A binder to this site on the stage 0 sporulation protein A homolog from Desulfitibacter faced a problem of mixed chemistry. Nonpolar side chains lay beside exposed backbone groups and several carboxylates, so covering the surface meant displacing water from groups with very different needs.

The target sequence was: MNNKRRPHVLIIDDQLGVRMLLSEAFKNEDFLVTTAANGEEALELLKTSYPDIIFLDMKMPKRDGNFVYYELRNLGYQGPVVIMTGMEKRDVDLEVDYILSKPFDIDEAIEMLHQLLNTREEKRLS

The starting design, a 65-residue minibinder with three helices, was: MLSRAETWRRLERRLDVMRVKRAMDREIRRQISDAGGELDEAAYQRAMREQMDAILDLNRKEPRR

Structure prediction before any mutation:
Amino acid sequence: MNNKRRPHVLIIDDQLGVRMLLSEAFKNEDFLVTTAANGEEALELLKTSYPDIIFLDMKMPKRDGNFVYYELRNLGYQGPVVIMTGMEKRDVDLEVDYILSKPFDIDEAIEMLHQLLNTREEKRLS
Amino acid sequence: MLSRAETWRRLERRLDVMRVKRAMDREIRRQISDAGGELDEAAYQRAMREQMDAILDLNRKEPRR
């Protein structure tokens, strides 16, 4: 059933199992999902796509999430970015509003999707 | 913390875990092939276990109540 374009999620995480789990969970919520195993893949994808939301893992072997975060903003991405981290929020070196602290279950990630997308629509409506 | 079995059963109720497993299976086999590896069942099982552990470790939080 067509109502409008499916929202698009980009998942950036080096752990294959995590990427596949989150991808299936978000597809089950009727999202278009793309994934990247590292920052280089993510930044390349962002040159040709504009996801509605990004989930970004902070701990990746080659480039940390801080670098990827600033680079995606430099490319012009202005959408919400959810930081997935095992660190305490005060130890995150980014000025971000959206953090998912590991461990989390998939329902917490799904709830974050609704919260952030509703927040964007709520801003337009109020 | 939930046990591994309890965590997996929660995931099974929530989504189609076989699609997750099939996607992991395809990618693990591709990675072993690209590295010049072959048919090594022990390497495959080790890689699959690593990714299953990653899934379970992410989701071992007690449910909110």

All structures and changes in binding came from computational prediction, with no laboratory measurement. Each mutant was made from the running best, initially the starting design, and replacements always refer to the binder.

The first mutant, R10E/D16E/R64K, altered an arginine paired with target D105, an aspartate that grazed target E24, and an arginine with no lasting partner. It was expected to reduce affinity greatly. No reliable binding mode emerged, plausibly because E10 turned an attraction to the acidic target into a repulsion, although the two conservative replacements could have contributed.

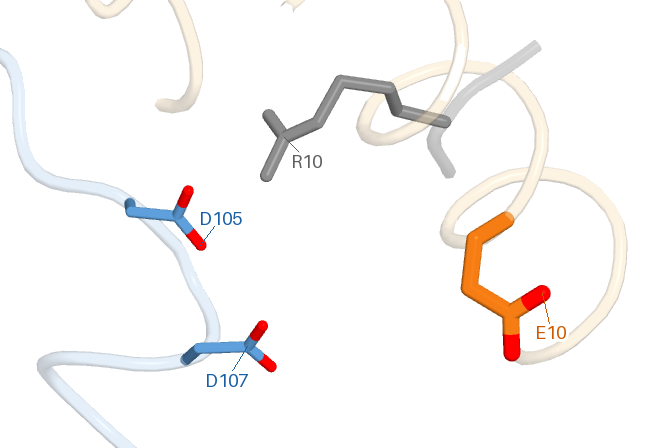
R10E is shown near target D105 and D107, with the old side chain gray, the new one orange and target residues blue. Each close-up shows one of several predicted models, with close polar atoms joined by dashes; only those that persist from model to model count as bonds in the text.

In L15Q/M24I/A54G, the original leucine lay against target L21, E24, A25 and I106, the methionine covered target L16, G17 and M20, and the alanine brushed target Q15 and V18. A large reduction in affinity was predicted. Binder Q15 found no stable partner, I24 reached only target G17, and G54 stayed marginal, while several first-helix contacts disappeared. Lost nonpolar coverage probably loosened the wider interface.

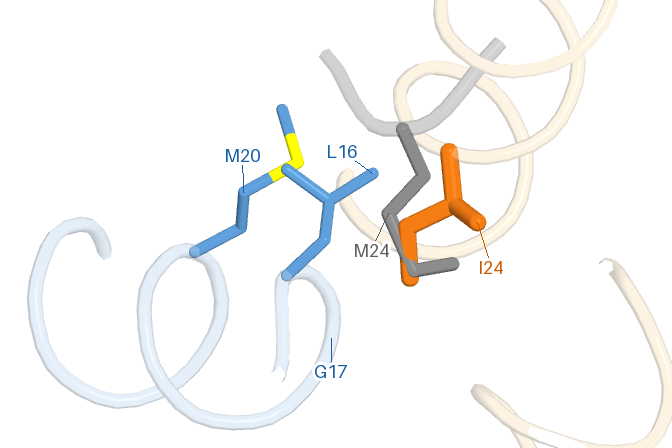
M24I is shown with target L16, G17 and M20.

D16N/L58Y/R64K combined two peripheral replacements with one at a third-helix leucine, which touched target V18, K102 and F104 and shared a backbone hydrogen bond with F104. This mutant was expected to reduce affinity. Y58 retained the packing and hydrogen-bonded to target D13 and K102, but the backbone bond was gone, and binder R14 and L15 left target I106. The larger ring may have displaced the binder.

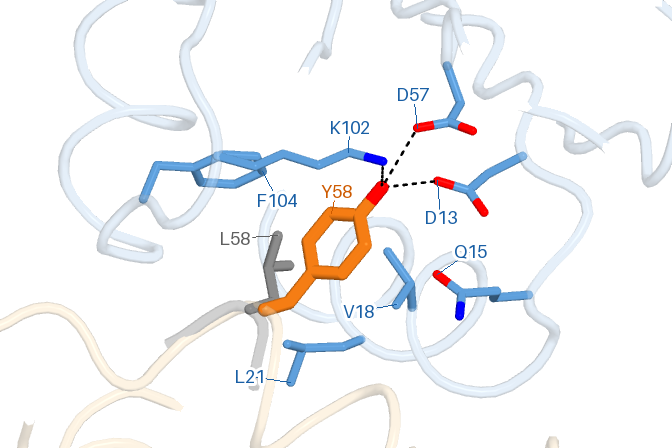
L58Y is shown among target D13, V18, K102 and F104.

L15Y/D16E/N59S changed the loop leucine lying between target L21, A25 and I106, its neighbour near target E24, and an asparagine bonded to the backbone of target I106. Predicted affinity fell. Y15 kept most of the leucine's contacts and hydrogen-bonded to target D107, whereas E16 and S59 made only glancing contact. Binder L11 and R14 both lost target I106, suggesting that tyrosine crowded the adjoining helix.

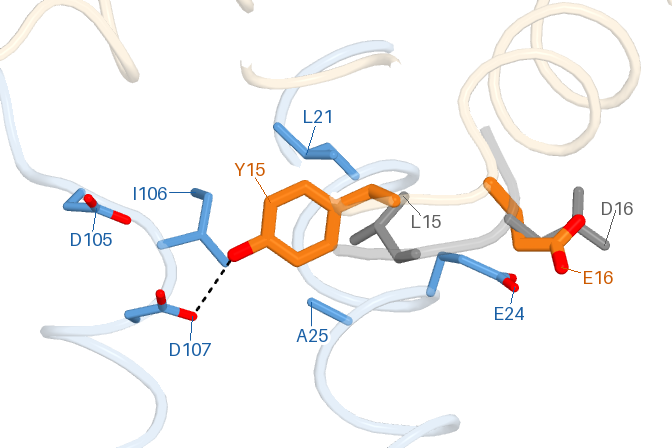
L15Y and D16E appear with target L21, E24, A25, I106 and D107.

L15I/Q51E/K61R involved the same leucine, a glutamine hydrogen-bonded to the backbone of target L16 and G17, and a lysine paired with target E108. Affinity was expected to remain about the same, and the mutant was not retained. I15 still met target L21 and A25, E51 preserved the backbone bonds, and R61 kept the salt bridge. Each new side chain apparently supplied the essential chemistry of its predecessor.

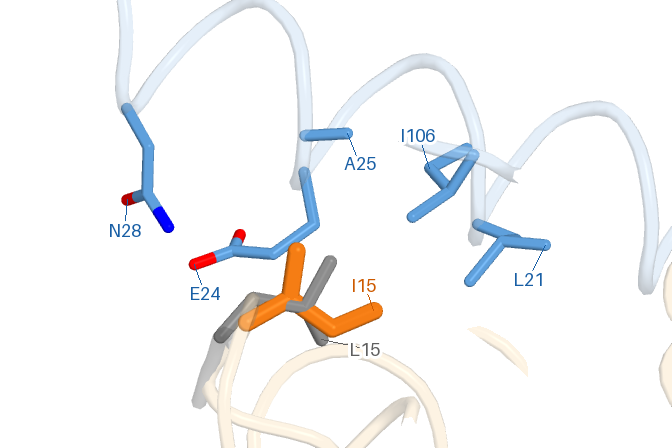
L15I is drawn beside target L21, E24, A25 and I106.

In R14Q/L58F/K61M, the residues replaced were an arginine bridging target E29 and D107, the leucine against target F104, and the lysine facing target E108. The combination was expected to reduce affinity. Q14 hydrogen-bonded to target D105 and D107, F58 additionally reached target L22 and M84, and M61 rested on target D105. The added nonpolar contact may have been too little to offset the missing salt bridges.

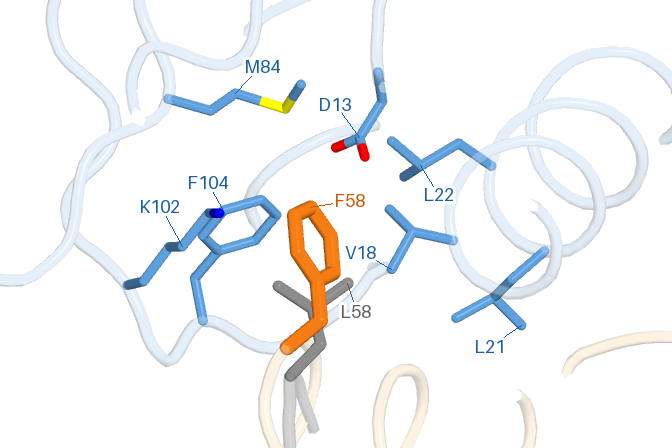
L58F is shown with target V18, L22, M84, K102 and F104.

R14A/N59P/R64P replaced that bridging arginine, the asparagine bonded to target I106, and the free arginine in the tail. Affinity was predicted to drop sharply, and the binder could not be placed with confidence. Alanine cannot form a salt bridge, and proline lacks the amide hydrogen used in helical bonding, so lost charge pairing and a distorted third helix were both possible causes.

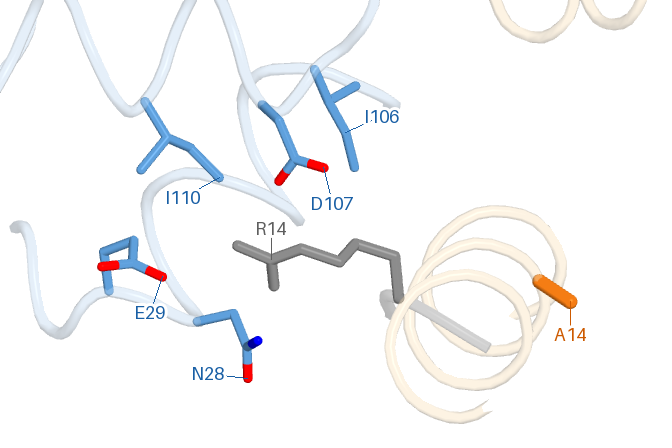
R14A is overlaid on the running best's pose, near target E29, I106 and D107.

R10I/L11F/V20I changed the partner of target D105, a leucine on target I106, and a second-helix valine set among target M20, L21 and E24. A reduction in affinity was expected. I20 kept the valine's contacts, but I10 had no regular partner and F11 moved to target L21, which binder L15 no longer touched. Binder R14 also lost its bridge to target E29, pointing to a disturbance around the first helix.

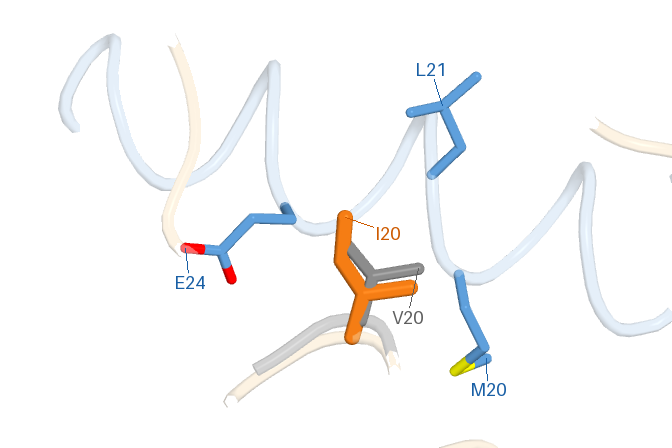
V20I appears against target M20, L21 and E24.

The mutant R14H/L15E/K61L altered the basic residues paired with target E29, D107 and E108, together with the leucine beside target L21 and E24. It was expected to reduce affinity severely, and no dependable arrangement of the complex was found. Removing two positive charges while adding a carboxylate at a nonpolar contact probably made the binder a poor match for this acidic surface.

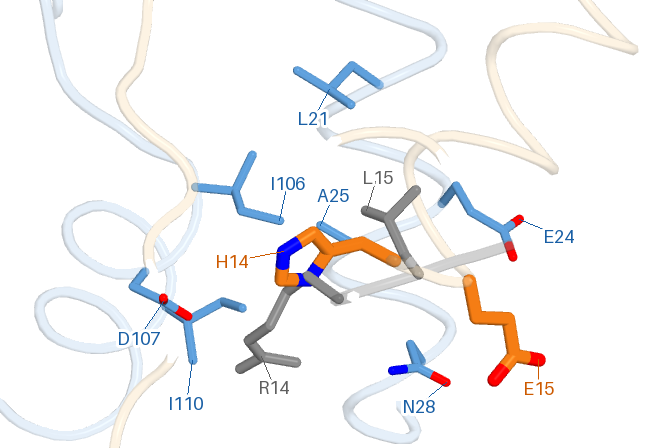
R14H and L15E are superimposed on the running best's pose, with target L21, E24, I106 and D107.

D16N/N59S/R60A replaced the aspartate skirting target E24, the asparagine bonded to target I106, and a loop arginine without a steady partner. This set was expected to enhance affinity and became the running best. N16 remained marginal, S59 only brushed target L21, F104 and I106, and A60 grazed target P103. These contacts did not explain the gain, though removing a negative charge near target E24 may have helped. Both D16N and N59S had appeared in less favourable combinations.

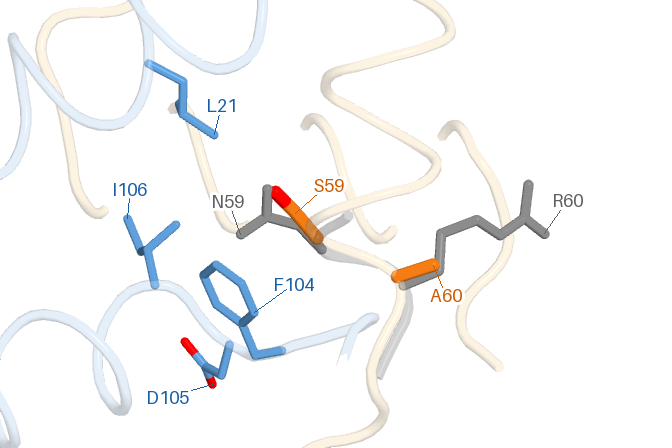
N59S and R60A are shown near target L21, F104, D105 and I106.

On that background, Q45R/L58V/E62P changed the leucine against target V18, K102 and F104 and two residues lacking persistent contacts. Predicted affinity rose, and all three replacements were carried forward. V58 kept both the packing and the backbone bond to target F104, R45 stayed free, and P62 lightly touched target D105, while binder L15 lost target L21. A compact valine may have fitted more easily, or proline may have stiffened the tail, but their effects were not separated.

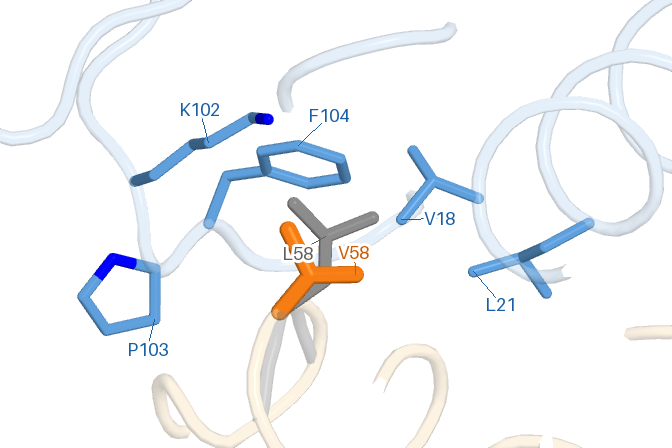
L58V is drawn with target V18, K102, P103 and F104.

M24L/V58A/R64A altered the methionine over target L16, G17 and M20, the new valine on target V18, K102 and F104, and the unengaged tail arginine. No appreciable change in affinity was expected, so the running best stood. L24 held target L16 and M20, A58 kept only target F104, including the backbone bond, and A64 skimmed target D105. Gains elsewhere, such as binder L15 on target L21, may have balanced the lost packing.

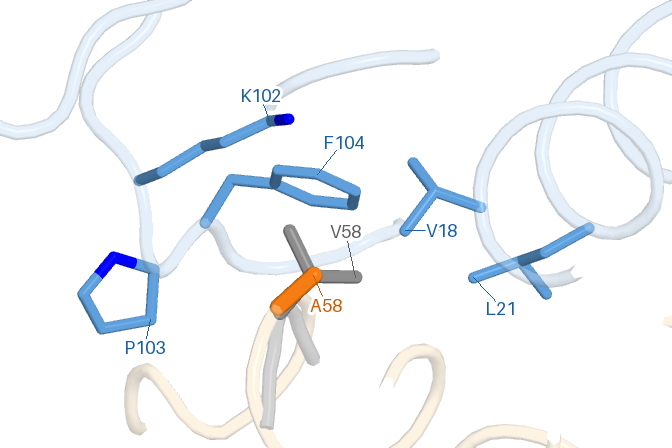
V58A is shown beside target V18, K102 and F104.

In A23D/M24R/R64M, two second-helix residues that shared target M20 were replaced along with the tail arginine. The prediction was a steep reduction in affinity, with no trustworthy docking geometry. Since leucine had been tolerated at binder position 24, the likely difficulty was the cost of burying charged groups against target L16 and M20.

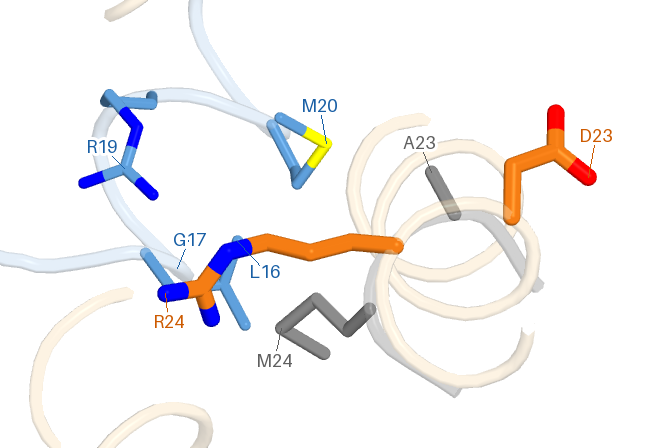
M24R and A23D are laid onto the running best's pose, facing target L16, G17 and M20.

R19S/I28Q/S59D changed an arginine paired with target E24, an isoleucine resting on target L16, and the serine near target L21 and F104. Together these were expected to reduce affinity greatly. The binder's position became uncertain, and the lost salt bridge, the polar replacement for isoleucine and the carboxylate beside nonpolar residues were all credible causes.

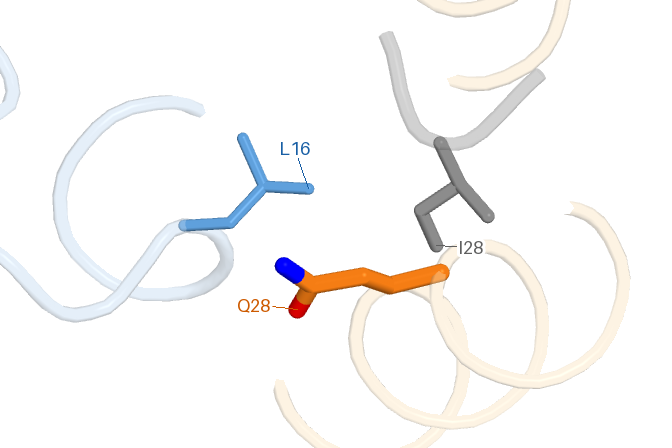
I28Q is shown next to target L16.

M1Q/V20Q/I28V involved the terminal methionine on target P103, the valine among target M20, L21 and E24, and the isoleucine on target L16. Modelled affinity fell far below that of the running best, and no well-defined complex resulted. A polar amide probably suited the valine's largely nonpolar surroundings poorly, although weaker packing at the other two positions could have added to the loss.

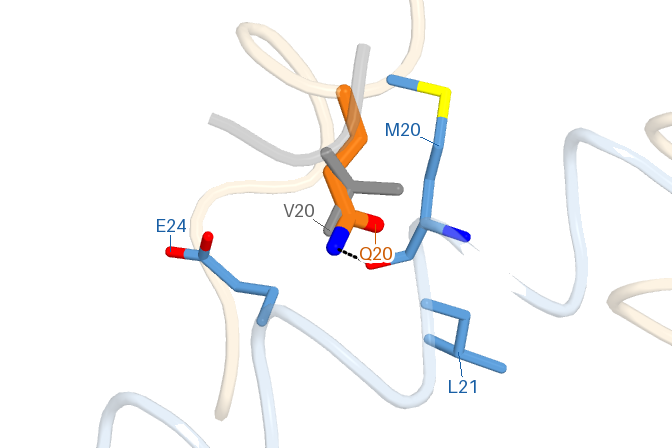
V20Q is drawn among target M20, L21 and E24.

R19D/V58I/P63I replaced the salt-bridge partner of target E24, the valine against target F104, and a proline just reaching target D105. A large reduction in affinity was expected. I58 reproduced the valine's contacts and I63 had no lasting ones, but D19 placed a negative charge close to target E24. That repulsion was the most evident explanation, though binder L11 also lost target I106.

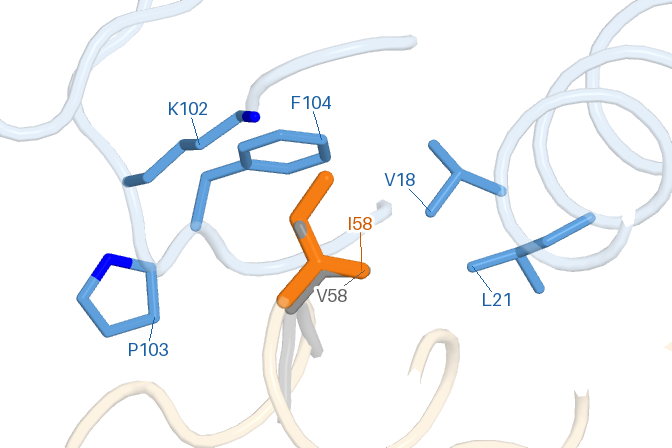
V58I appears with target V18, L21, K102 and F104.

V20R/V58A/P63E changed the valine beside target M20 and L21, the valine on target F104, and the proline near target D105. It was expected to reduce affinity drastically, and the binder had no convincing placement. Alanine had already been tolerated at binder position 58, so suspicion fell on the long, charged R20, with E63 near target D105 a possible contributor.

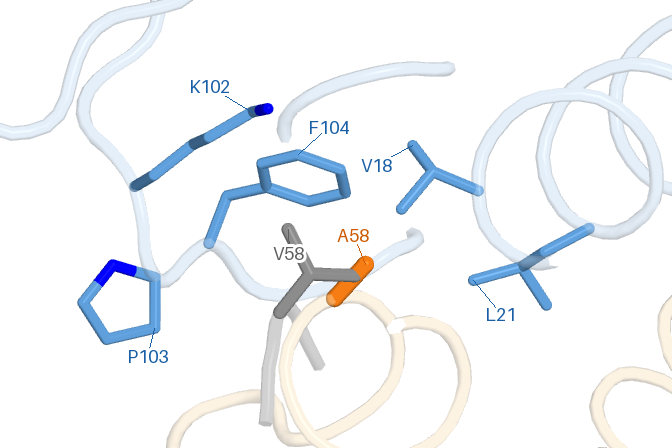
V58A is overlaid on the running best's pose, beside target V18, K102 and F104.

The best design overall carried D16N/Q45R/L58V/N59S/R60A/E62P, which together were expected to enhance affinity greatly over the start.

Its sequence was: MLSRAETWRRLERRLNVMRVKRAMDREIRRQISDAGGELDEAAYRRAMREQMDAILDVSAKPPRR

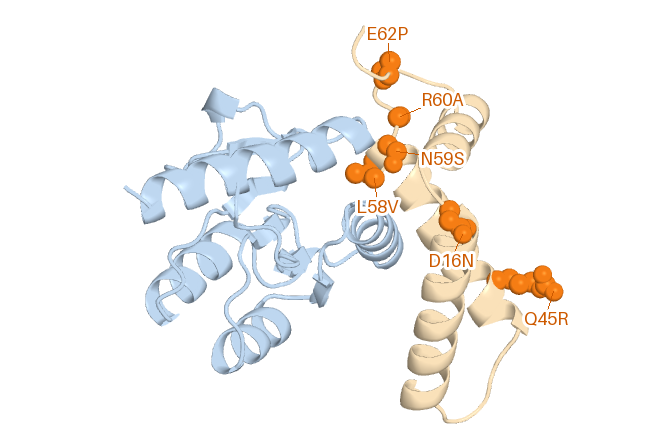
The final complex is shown with the target pale blue, the binder pale orange and side chains differing from the start as orange spheres.

The predictions favoured a nonpolar binder face, with L11, L15, V20, A23, M24, I28 and I55 covering target L16, G17, M20, L21, A25 and I106. Aliphatic side chains or methionine suited this face, and every mutant that put a charge or a glutamine there fared much worse, always alongside other replacements. At binder position 58, a small or medium aliphatic residue that preserved the backbone bond to target F104 was preferred to an aromatic ring. Position 51 engaged the backbone of target L16 and G17 with either glutamine or glutamate.

Around this core, the predictions favoured basic binder residues at positions 14, 19 and 61, opposite target D107, E24 and E108 respectively, and both mutants that replaced binder R10 lost ground. The best design also had a neutral residue at position 16, small residues at 59 and 60, and proline at 62, although none was tested alone. The features to avoid were acidic groups facing the target's carboxylates, polar groups on the nonpolar face, and bulky rings at binder positions 11, 15 and 58, even where they offered new contacts.